Engineer: The target is a bacterial UPF0033 domain-containing protein: MKTIDARGLSCPEPVVLTRNALCDDSELEVLVDSPAPRENVARFARSQGCAVEVADAEDGWRISIKR

The starting design is a 94-residue minibinder: SNEEEELRDKYLRRLNRYENIYKKVQRRFKDAPEFTRLKRSIKIAIRIARQVKRQLRKGEMSNTEAEIFLDLFYDALKDLKEESGDDFFDQFLQ

Backbone model:
Amino acid sequence: MKTIDARGLSCPEPVVLTRNALCDDSELEVLVDSPAPRENVARFARSQGCAVEVADAEDGWRISIKR
Amino acid sequence: SNEEEELRDKYLRRLNRYENIYKKVQRRFKDAPEFTRLKRSIKIAIRIARQVKRQLRKGEMSNTEAEIFLDLFYDALKDLKEESGDDFFDQFLQ
């Protein structure tokens, strides 16, 4: 499992990081701190056929992505 | 298919337009040191737009993926407007 810390980053950067990681990993965790990256990372991962779960975290959200 | 190639060409033209928009935005904020984070975001968006165009041309990115990135470039302009409070962005947000 790979963890991507995308807190403080603006779209489209979090989605690029997610896309690149899915080349090599079947299970990811992406940390975001604003609603737009949250929605867009989840949307992208679902478009790739992944199962996506979004959970609250202390300073944002944690997006679990499983292929 | 011819339809899939036509869609790819359409998306490449839209990506090129976003790259040019972000370059205009970059020039707008060139002398605005109080917007350091915003300026970094603009620089990165230009780099990503070029990368997405290259990957789409080479067949390394699907039309479905490109469509998502086009939506992201539009949404990012909305975020930049909100962050800056600058009406300069309104010409691109129709």
């Amino acid at each position: 499992m790979k963890t991507i810390d995308a807190r403080g980053l603006s779209c489209p950067e979090p989605v690029v990081l997610t896309r690149n990681a899915l080349c090599d990993d079947s299970e990811l965790e992406v940390l975001v701190d604003s609603p737009a990256p949250r929605e867009n990372v989840a949307r992208f991962a679902r478009s790739q056929g992944c199962a996506v779960e979004v959970a609250d975290a202390e300073d944002g959200w944690r997006i679990s992505i499983k292929r | 298919s011819n339809e899939e190639e036509e869609l790819r060409d359409k998306y490449l033209r839209r990506l090129n337009r976003y790259e040019n928009i972000y370059k205009k935005v970059q020039r707008r904020f060139k002398d605005a040191p109080e917007f350091t984070r915003l300026k970094r975001s603009i620089k990165i968006a230009i780099r990503i737009a070029r990368q997405v165009k290259r990957q789409l041309r080479k067949g390394e990115m699907s039309n479905t993926e490109a469509e998502i990135f086009l939506d992201l470039f539009y949404d990012a302009l909305k975020d930049l407007k909100e962050e800056s409070g600058d009406d300069f962005f309104d010409q691109f947000l129709q």

How does it sit?

Analyst: All structures and outcomes here are computed predictions about the interface, not measurements. The binder's second and third helices face the target. Its Ile48, Phe69, Leu72 and Phe73 cover a nonpolar patch formed by target Pro12, Val15 and Val16. Around that, binder Arg40, Glu65 and Asp71 form salt bridges with target Glu13, Arg19 and Arg43, respectively. This design is our first template.

Engineer: Binder Glu65 pairs with target Arg19 and rests against Phe44. Would E65Y be an upgrade for binding?

Analyst: No, a large predicted downgrade. No reliable bound arrangement emerges, perhaps because tyrosine adds bulk and cannot balance the arginine's charge.

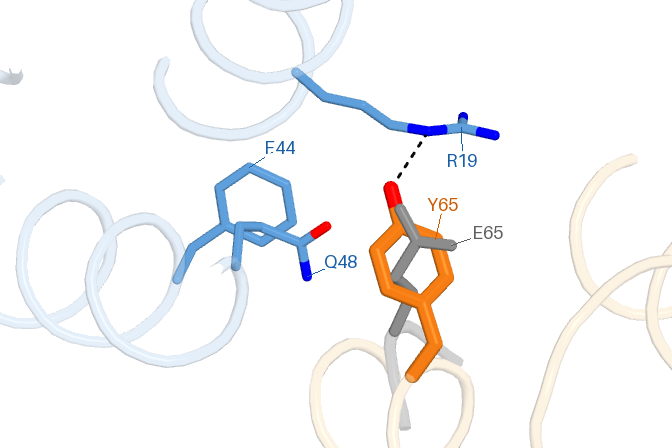
E65Y beside target Arg19, Phe44 and Gln48, with the old side chain gray, the new one orange and target residues blue. These views use one predicted model apiece and draw its polar contacts as dashes; the discussion ignores those that don't recur across predictions.

Engineer: Binder Phe73 lies against target Pro12. What is the expected effect of F73L?

Analyst: It is expected to diminish binding greatly. Leucine makes no lasting contact, and binder Ile48, Met61 and Phe69 lose some packing, suggesting the ring helps seat this template.

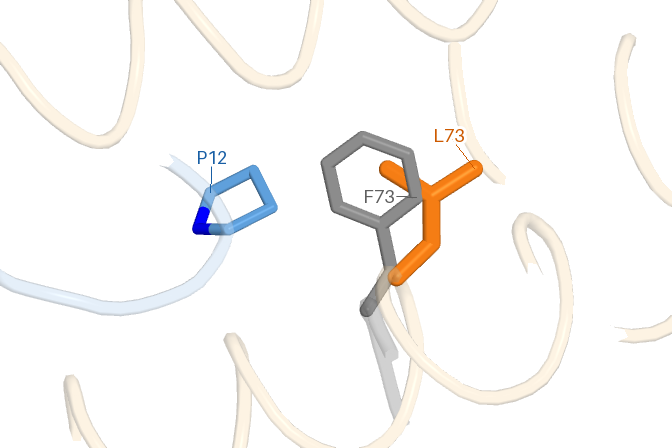
F73L beside target Pro12.

Engineer: Binder Ile48 touches target Pro12, Glu13 and Val16. Is binding worse or better with I48K?

Analyst: Far worse, in the prediction. The binder cannot be placed with confidence, probably because lysine brings a charge into a largely nonpolar patch.

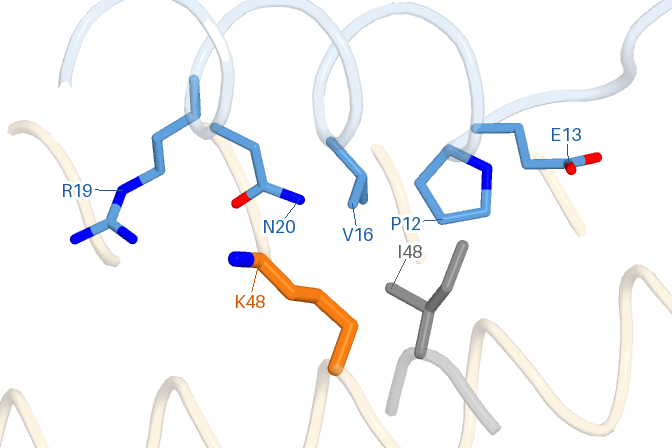
I48K among target Pro12, Glu13, Val16, Arg19 and Asn20.

Engineer: Binder Ile68 meets target Phe44, and binder Phe73 meets Pro12. Would I68V with F73V be an upgrade?

Analyst: No, a steep predicted downgrade, with the docking uncertain. Shorter side chains may leave gaps, though neither change is isolated.

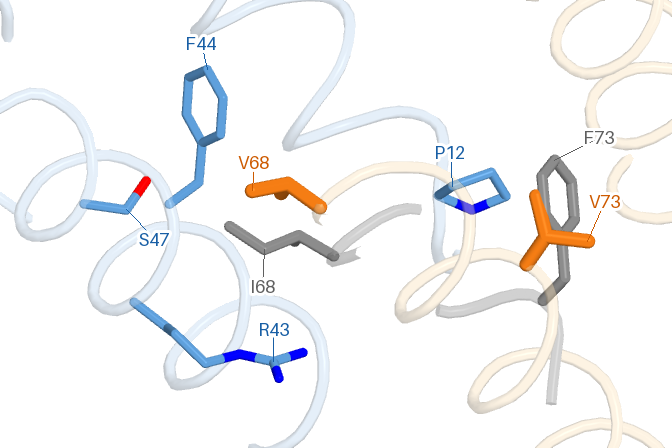
I68V and F73V with target Pro12, Arg43, Phe44 and Ser47.

Engineer: Binder Ser41 grazes target Ser10, while binder Leu72 contacts Pro12, Val15 and Asn40. What should S41A with L72K do?

Analyst: They are expected to diminish binding sharply. No dependable complex results. Burying lysine is a plausible cause, but the alanine could contribute.

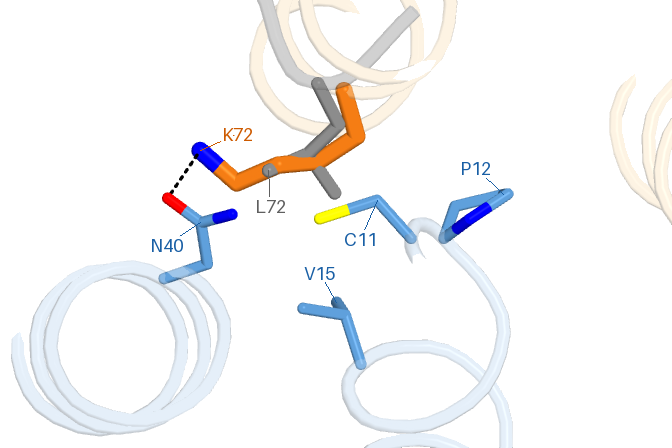
L72K among target Cys11, Pro12, Val15 and Asn40.

Engineer: Binder Glu60 holds target Arg19 through its backbone, and Glu65 through its charge. Is binding worse or better with E60D and E65K?

Analyst: Much worse, as modelled. The placement is unresolved; lysine may repel the arginine that glutamate attracts.

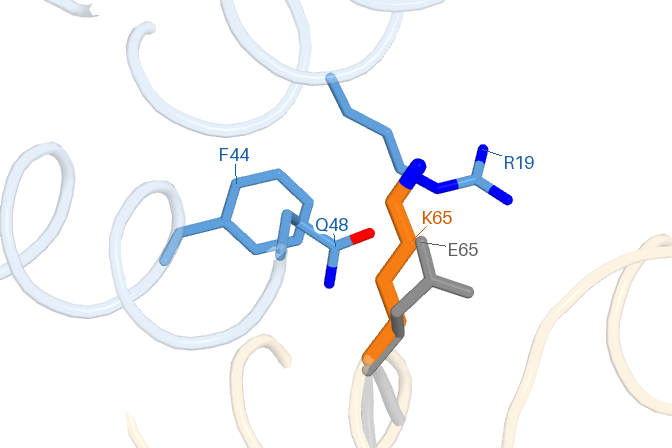
E65K, overlaid on the earlier design's pose, with target Arg19, Phe44 and Gln48.

Engineer: Suppose E65V replaces that same partner of target Arg19 and Phe44. An upgrade?

Analyst: No, a predicted downgrade. Valine still touches Phe44 but leaves Arg19, and contacts with target Gly8 and Pro12 disappear. Nonpolar packing apparently cannot replace the salt bridge.

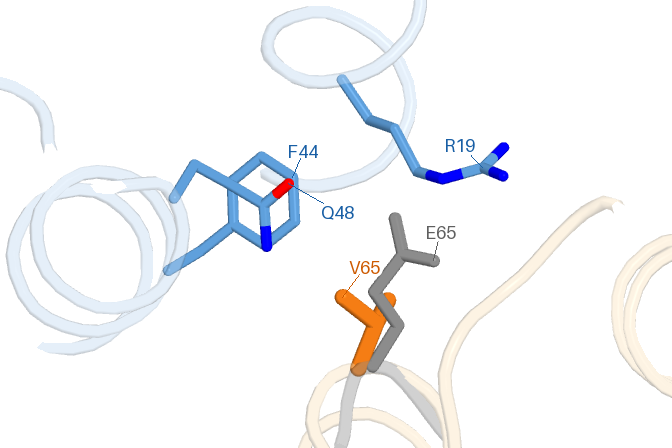
E65V beside target Arg19, Phe44 and Gln48.

Engineer: Binder Arg40 pairs with target Glu13, which binder Ile44 also leans on. What is expected from R40L with I44N?

Analyst: Diminished binding is expected. Leucine finds no stable partner and asparagine only skims Glu13. Binder Arg47 takes over the salt bridge, so lost packing may be the greater cost.

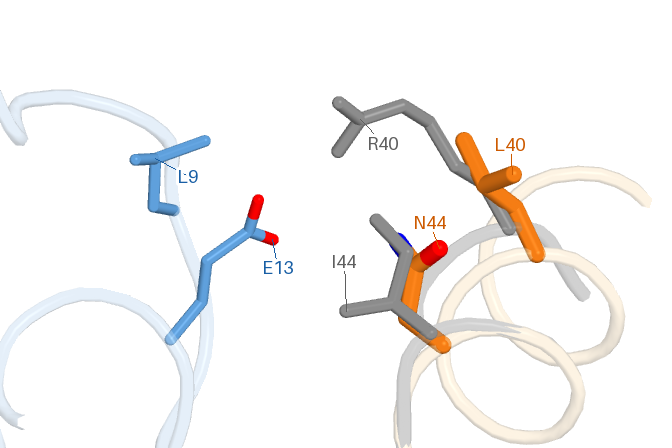
I44N and R40L with target Leu9 and Glu13.

Engineer: Binder Ser41 only brushes target Ser10. Is binding worse or better with S41K?

Analyst: Better, by prediction, so S41K enters the template. Lysine lies against Ser10, probably thanks to its longer reach, although binder Arg40 loses its salt bridge to target Glu13.

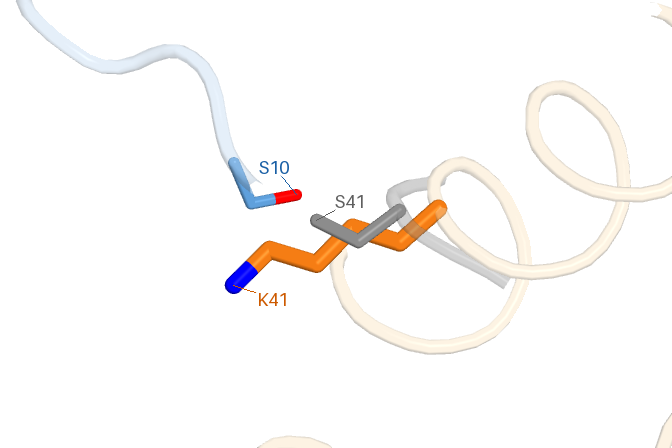
S41K beside target Ser10.

Engineer: Binder Leu72 now contacts target Cys11, Pro12, Val15 and Asn40, while binder Asp79 hardly reaches Cys11. Would L72A with D79E be an upgrade?

Analyst: Yes, a predicted upgrade, and both join the template. Alanine keeps those contacts except Val15. Glutamate hydrogen-bonds to target Ser34 and the backbone of Ala36. Binder Lys41 and Asp75 gain hydrogen bonds to target Ser10 and Asn40, respectively. Less bulk may let the helix settle while the longer acid reaches farther, but the credit cannot be divided.

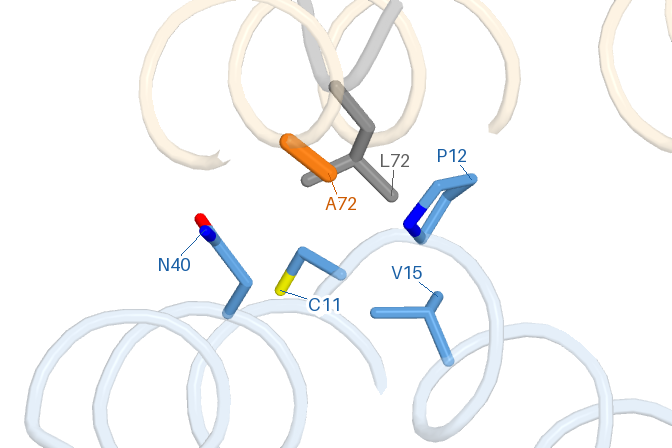
L72A among target Cys11, Pro12, Val15 and Asn40.

Engineer: Binder Asp71 pairs with target Arg43, and binder Phe73 covers Pro12. What should D71G with F73L do?

Analyst: They are expected to have little effect, and the template stays. The salt bridge goes, but leucine now reaches Pro12, and binder Asp75 gains packing against target Cys11 and Ala36. Tolerance for leucine seems to depend on its surroundings.

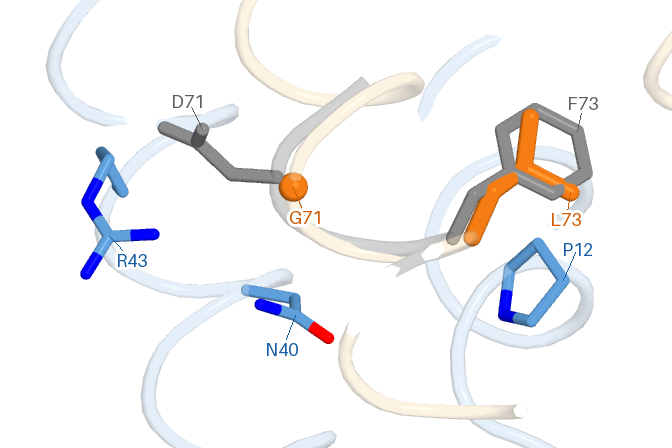
F73L and D71G with target Pro12, Asn40 and Arg43.

Engineer: Binder Asp75 hydrogen-bonds to target Asn40, and binder Phe73 still covers Pro12. Is binding worse or better with F73V and D75Y?

Analyst: Far worse, as computed. Valine scarcely reaches Pro12, and tyrosine trades the hydrogen bond for contact with target Ala36. Either loss could matter.

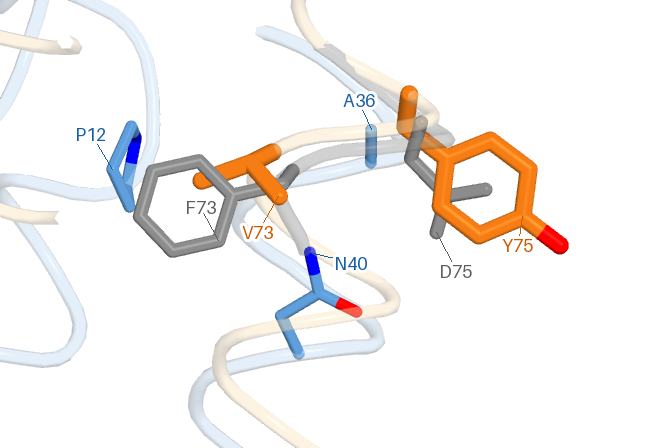
D75Y and F73V with target Pro12, Ala36 and Asn40.

Engineer: Binder Ala45 grazes target Pro12, and binder Glu65 holds Arg19 and Phe44. Would A45S with E65Y be an upgrade?

Analyst: No, a large predicted downgrade. Serine skims target Ser10 and Pro12, while tyrosine only brushes Phe44. Losing the grip on Arg19 is the likely problem, consistent with E65Y alone.

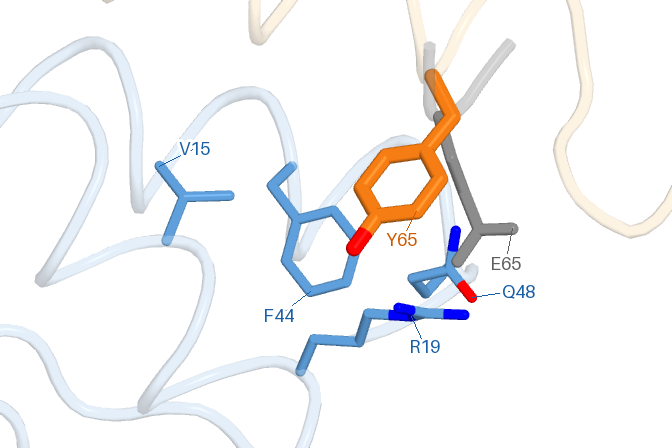
E65Y with target Val15, Arg19, Phe44 and Gln48.

Engineer: Binder Arg40 now lacks a regular partner, and binder Ala76 touches target Cys11. What is expected from R40Y with A76Y?

Analyst: They are expected to diminish binding. Binder Tyr40 stays unengaged. Tyr76 contacts target Ser10 and Cys11, but hydrogen bonds to Ser10 and Ala36 vanish, possibly through crowding.

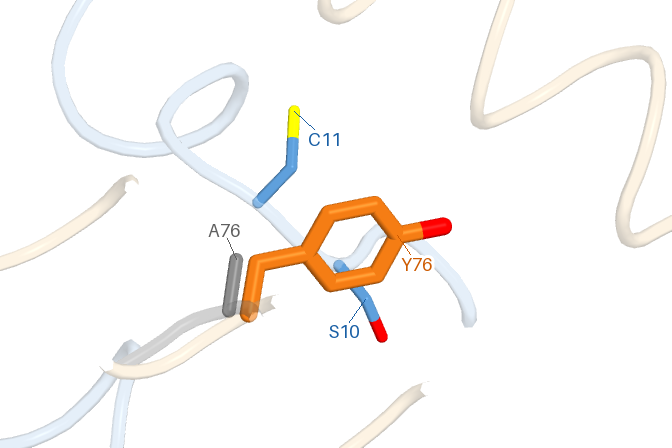
A76Y beside target Ser10 and Cys11.

Engineer: Binder Thr64 skims target Ser47, and binder Ala72 meets Cys11, Pro12 and Asn40. Is binding worse or better with T64S and A72L?

Analyst: Worse, in the prediction. Serine makes no lasting contact. Leucine regains target Val15, but hydrogen bonds to target Ser10, Ser34 and Asn40 disappear. That suggests alanine leaves room for them to form, though T64S clouds the comparison.

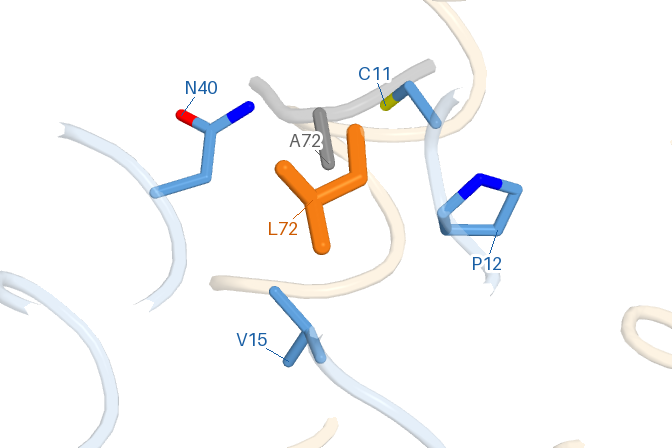
A72L among target Cys11, Pro12, Val15 and Asn40.

Engineer: Binder Arg8, in the first helix, and Ala32, in a loop, have no persistent target contacts. Would R8K with A32S be an upgrade?

Analyst: No, more of a wash as predicted, so neither is kept. Both replacements also stay off the target, which probably explains it.

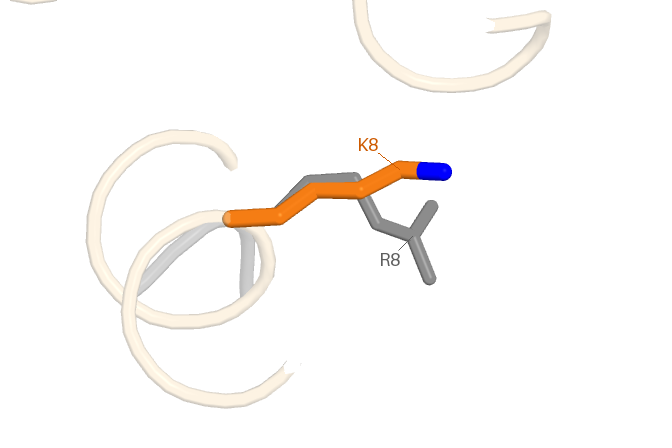
R8K, with no target residue near enough to draw.

Engineer: Binder Met61 rests against target Arg19, and binder Asp75 bonds to Asn40. What should M61Q with D75T do?

Analyst: They are expected to diminish binding greatly. Threonine preserves the hydrogen bond, but glutamine hardly meets Arg19, and binder Glu60, Glu65 and Phe69 lose their hold on it. Methionine may keep that arginine positioned.

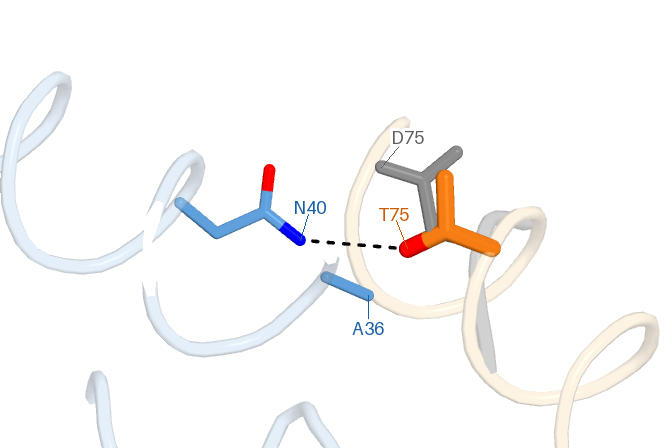
D75T beside target Ala36 and Asn40.

Engineer: Binder Met61 and Glu65 both engage target Arg19. Is binding worse or better with M61E and E65D?

Analyst: Much worse, as modelled. Binder Glu61 takes over the salt bridge, and Asp65 touches target Phe44 and hydrogen-bonds to Ser47 and Gln48. These gains leave the result unexplained, though losing methionine's packing and binder Glu60's backbone bond to Arg19 may contribute.

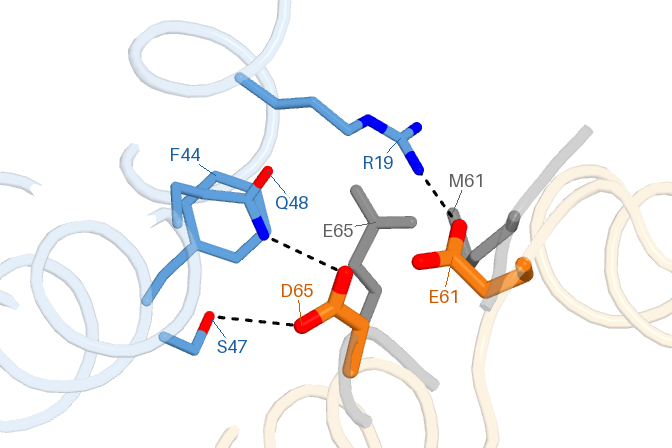
E65D and M61E with target Arg19, Phe44, Ser47 and Gln48.

Engineer: Which design ranks best overall?

Analyst: The template carrying S41K, L72A and D79E. It is predicted to bind far better than the start, with a confidently modelled interface: SNEEEELRDKYLRRLNRYENIYKKVQRRFKDAPEFTRLKRKIKIAIRIARQVKRQLRKGEMSNTEAEIFLDAFYDALKELKEESGDDFFDQFLQ

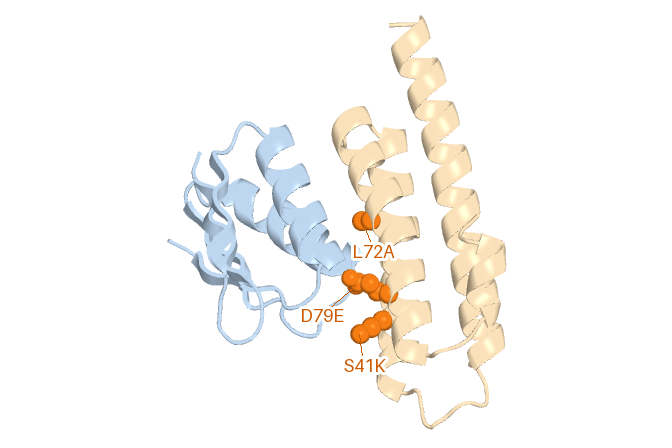
The whole final complex, with the target pale blue, the binder pale orange and side chains differing from the start as orange spheres.

Engineer: What does this target want from a binder?

Analyst: The predictions favor a nonpolar center, with binder Ile48, Phe69 and Phe73 over the patch around target Pro12, flanked by binder Ile44 and Ile68. They also favor surrounding target Arg19 with the binder's Glu65 for charge, Met61 for packing, and Gln55 and the Glu60 backbone for hydrogen bonds.

At the other end, they favor a small binder residue at 72 alongside polar side chains that reach their partners: binder Lys41 to target Ser10, Asp75 to Asn40, and Glu79 to Ser34 and Ala36.

They disfavor lysine at binder position 48, replacing Glu65 and, in most settings, shrinking Phe73. Paired changes also argue, less directly, against lysine at 72, bulky rings at 75 or 76, and polar replacements at 44 or 61.